The starting design is a 92-residue minibinder with two long helices joined by a loop. Its target is an N-terminal cleavage protein from Clostridium, possibly just one domain of it.

Target sequence: MSISLIIISIAVSTAIEAYNYTRNLIIKSREINQVYNAFSTIDYFSSKEDVFKVDKSEDTVEIYENIGIENYKIKRVLKRGNNLSIVHYNETNVQEVSNNPIIESIEDFKVYKKGNLVYAEITKGGERYIKCI

Starting binder: MSEDERLVRLLLKLKKAFLRGLEGIVQQFEEALDREEARAAGDPDSRSAERRREARERRERIVSQAVSIVFSLVVIFLAALAEIAEEPERNR

The predicted pose of the binder on its target:
């Protein structure tokens, strides 16, 4: 193989590998944005005026809303398949009414309770993101 | 070992060293993204749409700077390879 062809081959492969490094950085930035949006969505639902309790149940965030005298609704944030979802229930809190994905293709979702504080941990793209609810 | 084989070995070593350097630079920008994420998470007003937009813009600037630097370094490396390719042809 001529030396010129070898040099061209090295140039092309170098450009491709360098491109892959930048592509991975762009993907990481996008994943950070997606996780932030997911935490913002959780925060929106947990911060509503009618919410009186946010609690942990295994790896699930439970959000309790007042809807009347001694009456409440529960919304649950949990991993469903490969997605993090918020699940809405009927008036008796028994039957699932809707399942709204918050962020897709997560690796894990963990919920921790330290004293009265609830922490959520999303693992996406091999990175762990933790926020106090 | 022929001169051509020695040159090819040298070029492959240079490519490997160059790409290790780029990887290190990209890793520094990845760490910068992690630091920006941590800073945004600690912001007491992080719920507001304006604060979220500002944080996203800062992350986008970090990525843009990294892409620009990597692109510039690749162009310099390819120019050097082009000079090496022209040199053997002129001398023969």
């Amino acid at each position: 193989m001529s030396i010129s062809l070898i040099i061209i081959s090295i140039a092309v492969s170098t450009a491709i590998e360098a491109y892959n490094y930048t592509r991975n950085l762009i993907i990481k930035s996008r994943e950070i944005n997606q996780v932030y949006n997911a935490f913002s969505t959780i925060d929106y639902f947990s911060s509503k005026e009618d919410v009186f309790k946010v609690d942990k149940s295994e790896d699930t965030v439970e959000i309790y809303e007042n809807i009347g005298i001694e009456n409440y609704k529960i919304k649950r944030v949990l991993k469903r398949g490969n997605n993090l979802s918020i699940v809405h229930y009927n008036e008796t809190n028994v039957q699932e009414v809707s399942n709204n994905p918050i962020i897709e293709s997560i690796e894990d979702f963990k919920v921790y309770k330290k004293g009265n504080l609830v922490y959520a941990e999303i693992t996406k793209g091999g990175e762990r993101y933790i926020k106090c609810i | 070992m022929s001169e051509d084989e020695r040159l090819v070995r040298l070029l492959l070593k240079l490519k490997k060293a160059f790409l290790r350097g780029l990887e290190g630079i990209v890793q520094q920008f990845e760490e910068a993204l992690d630091r920006e994420e941590a800073r945004a998470a600690g912001d007491p007003d992080s719920r507001s749409a304006e604060r979220r937009r500002e944080a996203r813009e800062r992350r986008e600037r970090i990525v843009s700077q990294a892409v620009s630097i990597v692109f510039s370094l690749v162009v310099i490396f390819l120019a050097a390879l082009a000079e090496i390719a022209e040199e053997p042809e002129r001398n023969r």

Both binder helices lie along a long target helix, meeting mostly hydrophobic residues from the target's Ile3 to Ile26. Toward the binder's loop, the interface turns more polar, taking in the target's Lys28, Asn33, Asp43 and Lys131.

All structures and changes in binding described here are computed predictions, unconfirmed by measurement. Each candidate makes substitutions in the running best, initially the starting design, and is compared with it.

## Candidate 1: Phe18, Arg59, Val74

The binder's Phe18 rests on target Thr14, Arg59 lies against Ile32 and hydrogen-bonds to Asn33, and Val74 grazes Ala18. What does p.Phe18Trp + p.Arg59Leu + p.Val74Ala do?

Prediction: It scores far below the starting design, with no reliable placement on the target. Leucine cannot make arginine's hydrogen bond and tryptophan may be too bulky, but their effects cannot be separated.

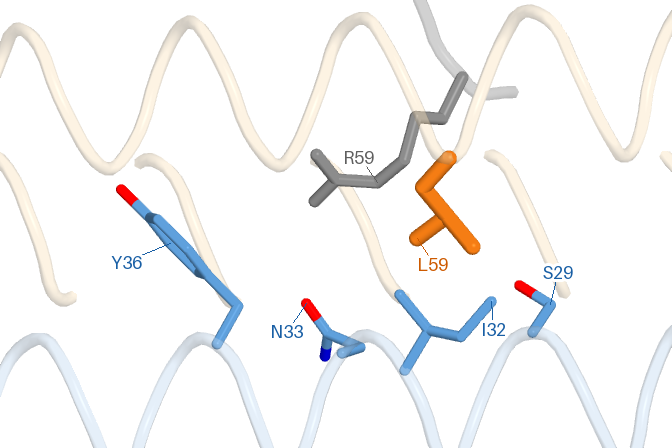
The site of p.Arg59Leu by target Ser29, Ile32, Asn33 and Tyr36, with the old side chain gray, the new one orange and target residues blue. In every panel, a dashed line is a polar contact in that particular model; only those that persist from model to model count as bonds in the text.

## Candidate 2: Asp34, Arg52, Arg56

Binder Asp34 forms a salt bridge with target Lys28 but sits near the like-charged Glu127. Arg52 brushes the target's Ser40, and Arg56 leans on its Asn33. How does p.Asp34Asn + p.Arg52Gln + p.Arg56Tyr fare?

Prediction: It scores about level, and is not kept. Asn34 hydrogen-bonds to Lys28, Gln52 skims Tyr36, and Tyr56 still meets Asn33. Relief from repulsion may offset the lost salt bridge.

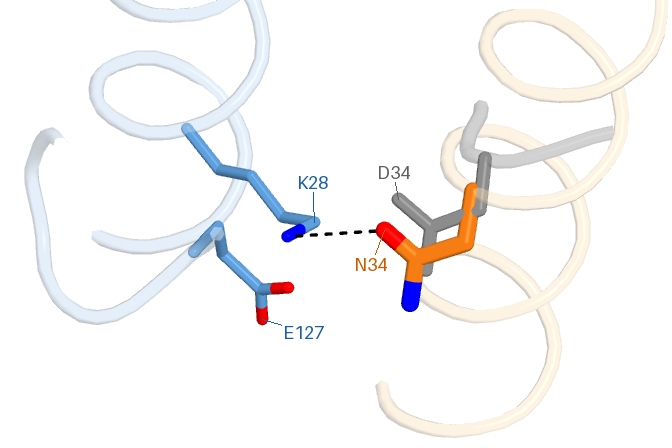
p.Asp34Asn beside target Lys28 and Glu127.

## Candidate 3: Leu12, Phe29, Glu89

Binder Leu12 touches target Ile10, Phe29 touches Leu25, and Glu89 hydrogen-bonds to Ser4. What comes of p.Leu12Met + p.Phe29Trp + p.Glu89Phe?

Prediction: This scores below the starting design. Met12 and Trp29 keep the same partners, but Phe89 finds no lasting one, and binder Glu37 slips off target Tyr36. The larger side chains seem to add nothing to repay those losses.

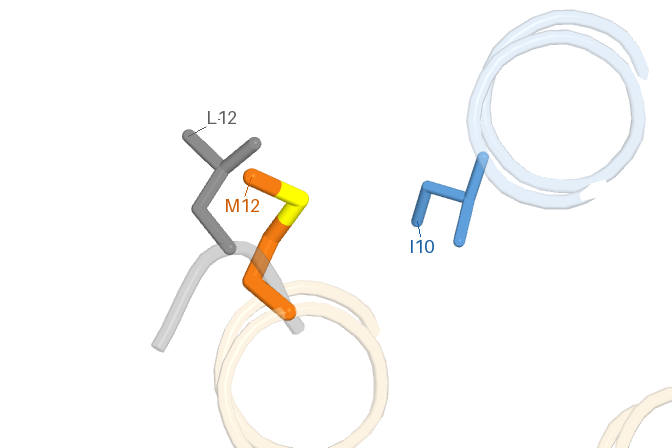
p.Leu12Met next to target Ile10.

## Candidate 4: Leu19, Arg59, Val70

Binder Leu19 covers target Thr14 and Glu17, Arg59 engages Ile32 and Asn33, and Val70 meets Thr22. Where does p.Leu19His + p.Arg59Gln + p.Val70Ala land?

Prediction: Far below the starting design, with no dependable bound arrangement. Histidine and alanine plausibly weaken hydrophobic packing. Both replacements of Arg59 accompany large drops, though neither is tested alone.

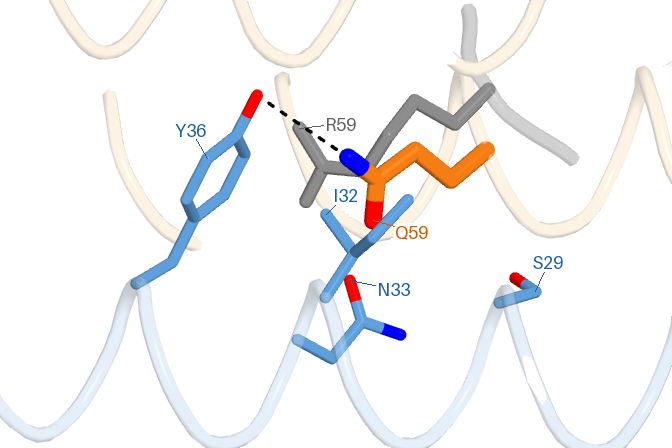
The site of p.Arg59Gln, with target Ser29, Ile32, Asn33 and Tyr36.

## Candidate 5: Leu7, Glu23, Val63

Binder Leu7, Glu23 and Val63 lie against target Ile3, Tyr21 and Ile26, respectively. What is the effect of p.Leu7Val + p.Glu23Ile + p.Val63Leu?

Prediction: The candidate scores below the starting design. Each position keeps its partner, and Leu63 also reaches Leu25. However, binder Leu19 leaves target Thr14 and Val70 leaves Thr22, suggesting that the new shapes disturb how the helices sit.

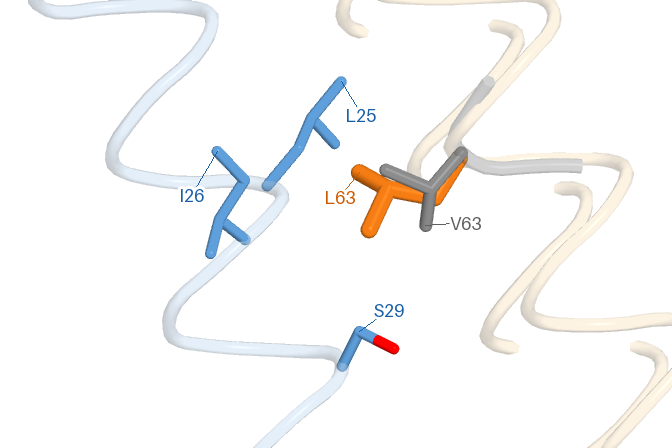
p.Val63Leu among target Leu25, Ile26 and Ser29.

## Candidate 6: Leu11, Val26, Ala40

Binder Leu11 sits against target Ile7 and Ile10, Val26 only grazes Tyr21 and Leu25, and Ala40 has no consistent partner. How does p.Leu11Met + p.Val26Ala + p.Ala40Glu compare?

Prediction: It scores above the starting design and becomes the running best. Met11 keeps Ile7 but not Ile10, Ala26 settles against Tyr21, and Glu40 reaches Tyr36. Binder Glu30 trades target Leu25 for a salt bridge with Lys28, and Val70 gains Ala18, while Leu19 and Leu81 lose contacts. A smaller residue at 26 may let the helices nestle closer, though no substitution can take sole credit.

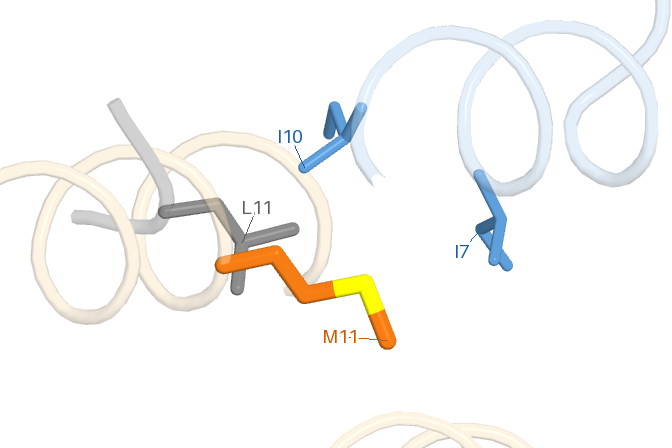
p.Leu11Met with target Ile7 and Ile10.

## Candidate 7: Val70

Binder Val70 now touches target Ala18 and Thr22. What happens with p.Val70Ile alone?

Prediction: This scores above the running best and is carried forward. Ile70 holds the same partners, while neighboring binder Phe71 gains target Tyr19 and Thr22. Isoleucine keeps valine's branched shape and adds a carbon, which probably fills this space more snugly.

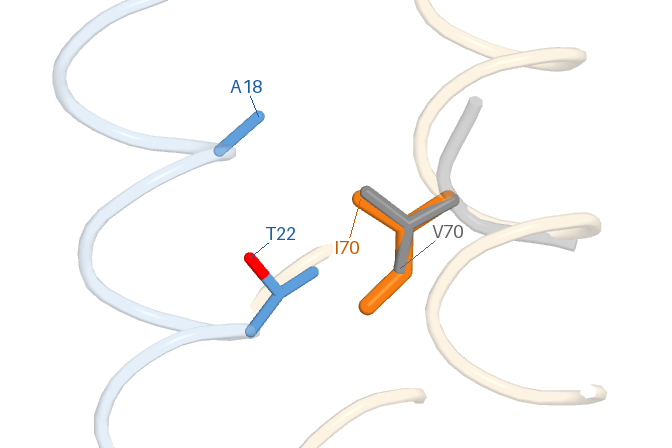
p.Val70Ile facing target Ala18 and Thr22.

## Candidate 8: Glu23, Glu37, Val74

Binder Glu37 now lies among target Ile32, Tyr36 and Tyr129, hydrogen-bonding to Tyr36. Glu23 rests on the target's Tyr21, and Val74 brushes its Ala18. What does p.Glu23Gln + p.Glu37Ala + p.Val74Ala bring?

Prediction: It scores below the running best. Gln23 and Ala74 behave much like their predecessors. Ala37 keeps Ile32 and a backbone hydrogen bond to Tyr36, but no longer nestles against either tyrosine, a likely cost of its short side chain.

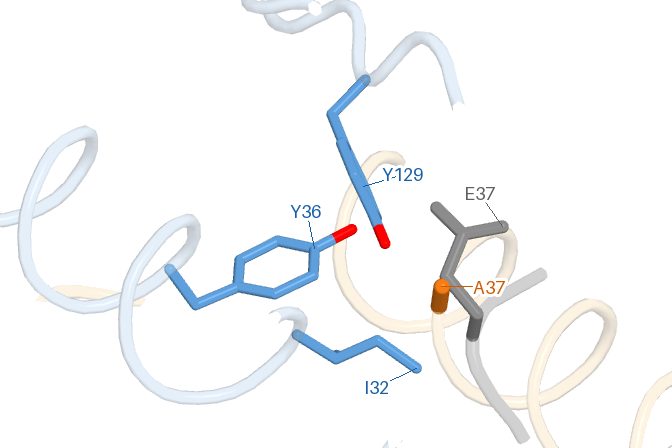
p.Glu37Ala near target Ile32, Tyr36 and Tyr129.

## Candidate 9: Glu23, Glu37, Glu60

Binder Glu23 meets target Tyr21, Glu37 spans Ile32, Tyr36 and Tyr129, and Glu60 skims Ser29. How does p.Glu23Gln + p.Glu37Asp + p.Glu60Asp do?

Prediction: The design scores below the running best. Positions 23 and 60 keep their contacts, but Asp37 loses Tyr36, and binder Glu30's salt bridge to target Lys28 breaks. Aspartate has glutamate's charge but apparently lacks the reach.

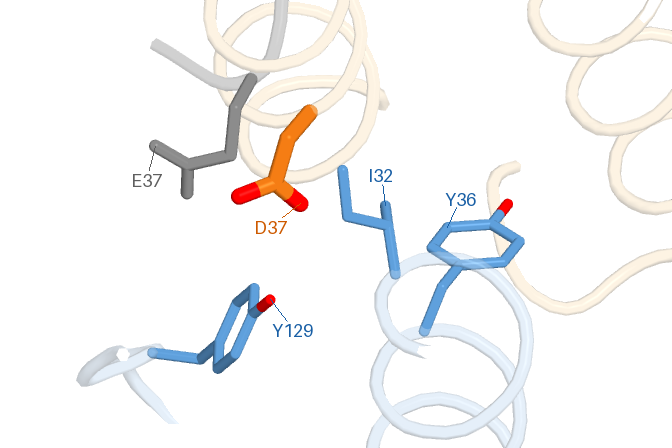
p.Glu37Asp with target Ile32, Tyr36 and Tyr129.

## Candidate 10: Glu37

Binder Glu37 combines packing against target Ile32, Tyr36 and Tyr129 with a hydrogen bond to Tyr36. What does p.Glu37Leu do by itself?

Prediction: Leucine scores below glutamate. It touches the same residues but cannot make the hydrogen bond, and binder Glu40 and Ile70 lose target Tyr36 and Ala18. This isolated change suggests that glutamate's polar tip matters along with its length.

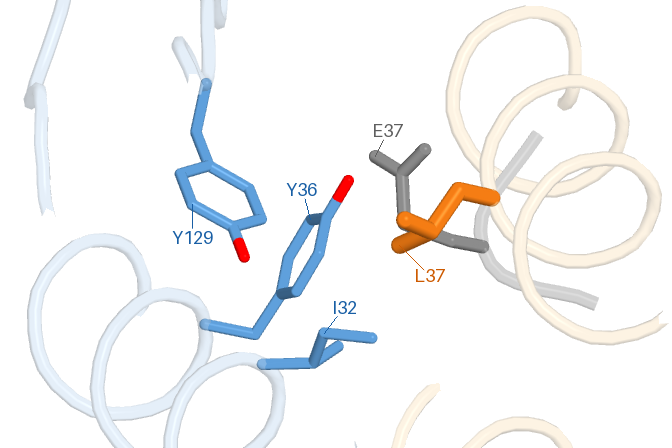
p.Glu37Leu amid target Ile32, Tyr36 and Tyr129.

## Candidate 11: Val8

Binder Val8 touches target Ile6. What difference does p.Val8Ile make?

Prediction: The two score about the same, so valine stays. Ile8 reaches Ile3 as well as Ile6, but extra contact at this end of the interface seems to count for little.

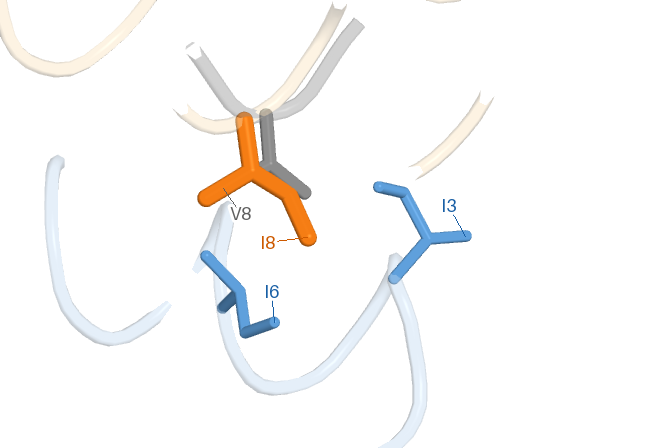
p.Val8Ile beside target Ile3 and Ile6.

## Candidate 12: Arg56, Ala66, Leu81

Binder Arg56 leans on target Asn33, while Ala66 and Leu81 only graze Leu25 and Ile10. Where does p.Arg56Tyr + p.Ala66Tyr + p.Leu81Ile come out?

Prediction: It scores far below the running best. Tyr56 keeps Asn33, Ile81 brushes Ile7, and Tyr66 presses against Tyr21, Thr22 and Leu25. Meanwhile, binder Glu30 loses target Lys28, and Glu37 leaves Ile32 and nears the like-charged Glu127. Since Tyr56 was tolerated in candidate 2, the ring at 66 is the likelier problem, perhaps wedging the helices apart.

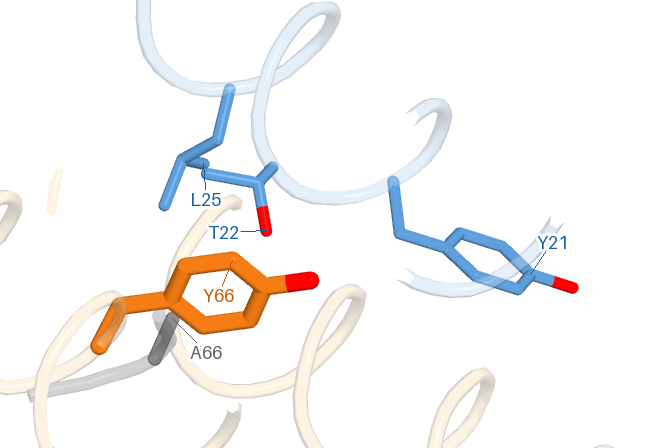
p.Ala66Tyr against target Tyr21, Thr22 and Leu25.

## Candidate 13: Leu7, Asp34, Arg52

Binder Leu7 touches target Ile3, Asp34 pairs with Lys28, and Arg52 now hydrogen-bonds to Ser40. What follows from p.Leu7Asp + p.Asp34His + p.Arg52Lys?

Prediction: This one scores far below the running best. Asp7 loses hold of the target, His34 turns to Glu127, and Lys52 merely skims Ser40. Binder Glu37's hydrogen bond also goes. A charge facing hydrophobic residues and the loss of polar links probably add up.

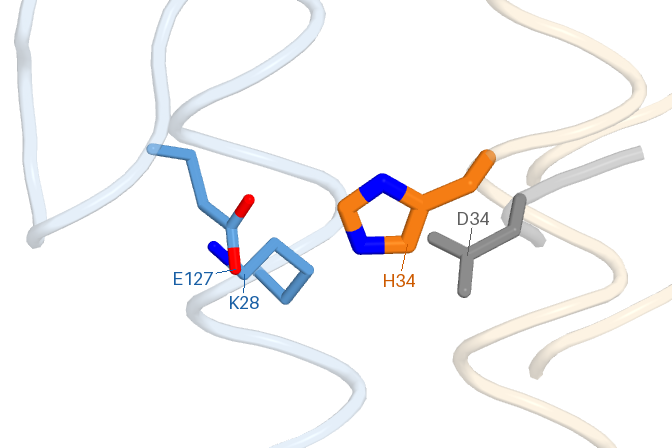
p.Asp34His with target Lys28 and Glu127.

## Candidate 14: Glu23, Leu33, Glu89

Binder Glu23 rests on target Tyr21, Leu33 lies against Lys28 and Ser29, and Glu89 now lacks a regular partner. How does p.Glu23Gln + p.Leu33Glu + p.Glu89Asp fare?

Prediction: It scores far below the running best, and the model cannot place it with confidence. Gln23 left the complex intact earlier, and position 89 is peripheral, so suspicion falls on burying a charge at 33.

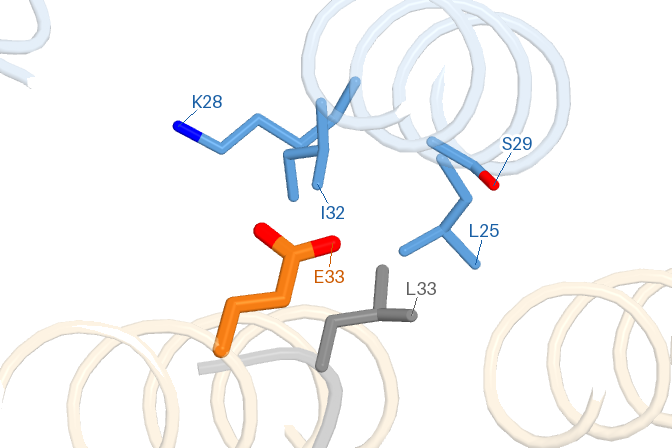
The site of p.Leu33Glu, with target Leu25, Lys28, Ser29 and Ile32.

## Candidate 15: Ala26, Glu37, Glu60

Binder Ala26 sits against target Tyr21, Glu37 lies by Ile32, Tyr36 and Tyr129, and Glu60 brushes Ser29. What results from p.Ala26Lys + p.Glu37Arg + p.Glu60Met?

Prediction: The result scores far below the running best, with no trustworthy binding geometry. Lysine may not fit alanine's space, and arginine reverses the charge at 37. Either could be responsible.

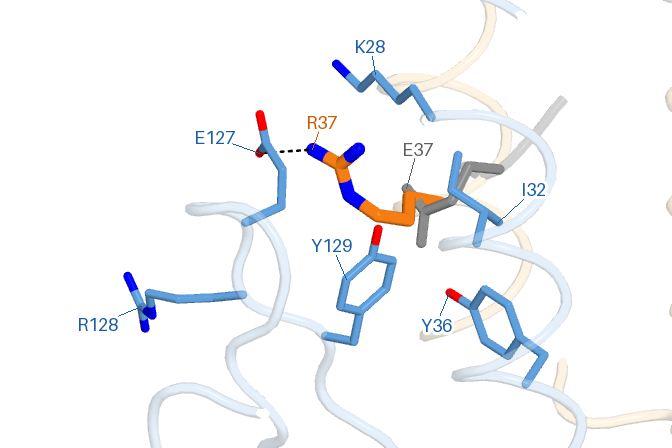
The site of p.Glu37Arg, with target Lys28, Ile32, Tyr36, Glu127, Arg128 and Tyr129.

## Candidate 16: Ala41

Binder Ala41 lightly touches target Tyr36 and Lys131. What does p.Ala41Asp change?

Prediction: Aspartate scores below alanine. Asp41 hydrogen-bonds to Tyr36, while binder Glu37 loses its own bond there and shifts toward target Glu127. The new bond appears to displace a more useful one.

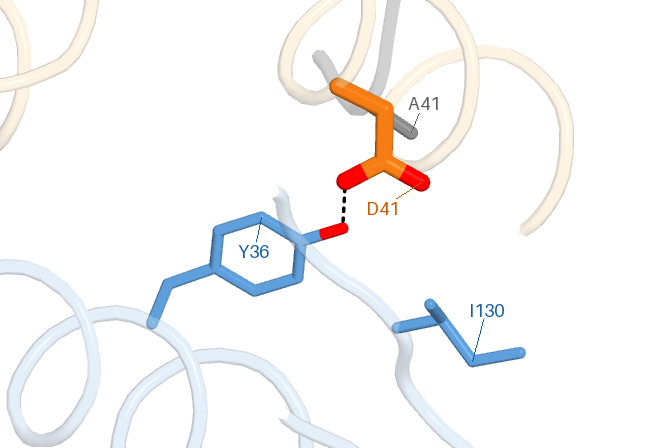
p.Ala41Asp near target Tyr36 and Ile130.

## Candidate 17: Phe29, Glu30, Glu40

Binder Phe29 touches target Leu25, and Glu40 touches Tyr36. Glu30 forms a salt bridge with the target's Lys28 but lies close to its Glu127. How does p.Phe29Tyr + p.Glu30Ser + p.Glu40Gln compare?

Prediction: It scores above the running best and takes its place. Tyr29 and Gln40 keep their partners, and Ser30 hydrogen-bonds to Lys28, including through the backbone. Binder Leu7 and Ile70 lose target Ile3 and Ala18. Holding Lys28 without repelling Glu127 may explain the gain, although the substitutions are not separated.

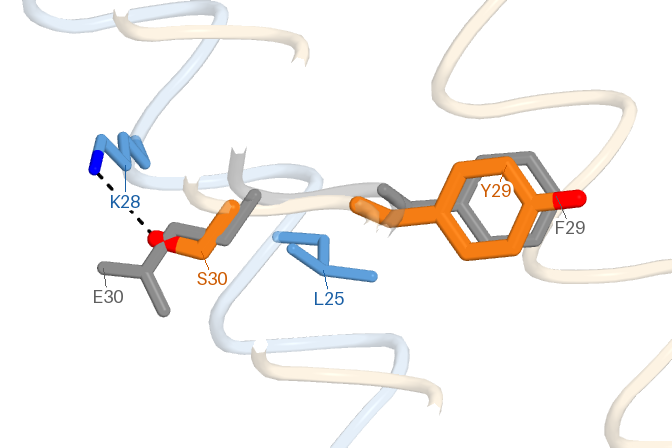
p.Glu30Ser and p.Phe29Tyr beside target Leu25 and Lys28.

## Candidate 18: Ala41, Ala66, Leu78

Binder Ala41 and Ala66 graze target Tyr36 and Leu25, and Leu78 rests on Ala11. What does p.Ala41Gln + p.Ala66Val + p.Leu78Val yield?

Prediction: It scores far below the running best. Gln41 hydrogen-bonds to Tyr36, Val78 keeps Ala11, and Val66 meets Leu25, which binder Tyr29 loses. Crowding at 66 is plausible, but several contacts appear elsewhere, and the changes do not explain so large a drop.

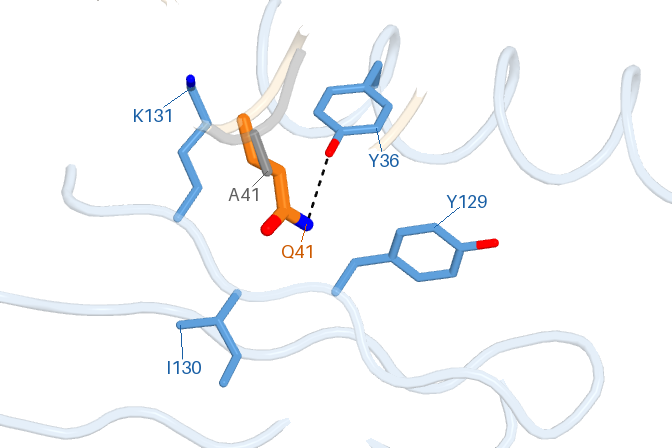
p.Ala41Gln with target Tyr36, Tyr129, Ile130 and Lys131.

## The resulting design

Candidate 17 is the best overall, scoring far above the start with a confidently modelled interface. Relative to the start, it carries p.Leu11Met + p.Val26Ala + p.Phe29Tyr + p.Glu30Ser + p.Ala40Gln + p.Val70Ile.

Final binder: MSEDERLVRLMLKLKKAFLRGLEGIAQQYSEALDREEARQAGDPDSRSAERRREARERRERIVSQAVSIIFSLVVIFLAALAEIAEEPERNR

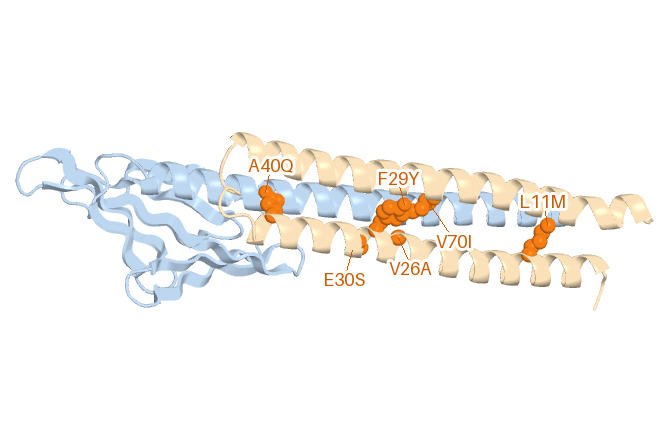
The final complex, with the target pale blue, the binder pale orange and side chains that differ from the start as orange spheres.

## What this target wants

The predictions favor a close hydrophobic fit along the target helix from Ile6 to Ile26, supplied by binder residues such as Met11, Phe18, Leu19, Leu22, Phe77 and Leu78. Isoleucine at binder position 70, facing target Thr22, is the one gain traced to a single substitution. The better designs keep alanine at 26, 41 and 66.

In the polar stretch, the predictions favor binder Glu37, long enough to lie among target Ile32, Tyr36 and Tyr129 and able to hydrogen-bond to Tyr36. On evidence from combined substitutions, they also favor a small, neutral hydrogen-bonding residue at 30 for target Lys28, leucine at 33, and arginine at 59 for target Asn33.

They disfavor a competitor for Tyr36 at binder position 41 and, less certainly, extra bulk at 66 or charges at 7, 26 and 33. In these models, a new contact is seldom worth having if it displaces an established one.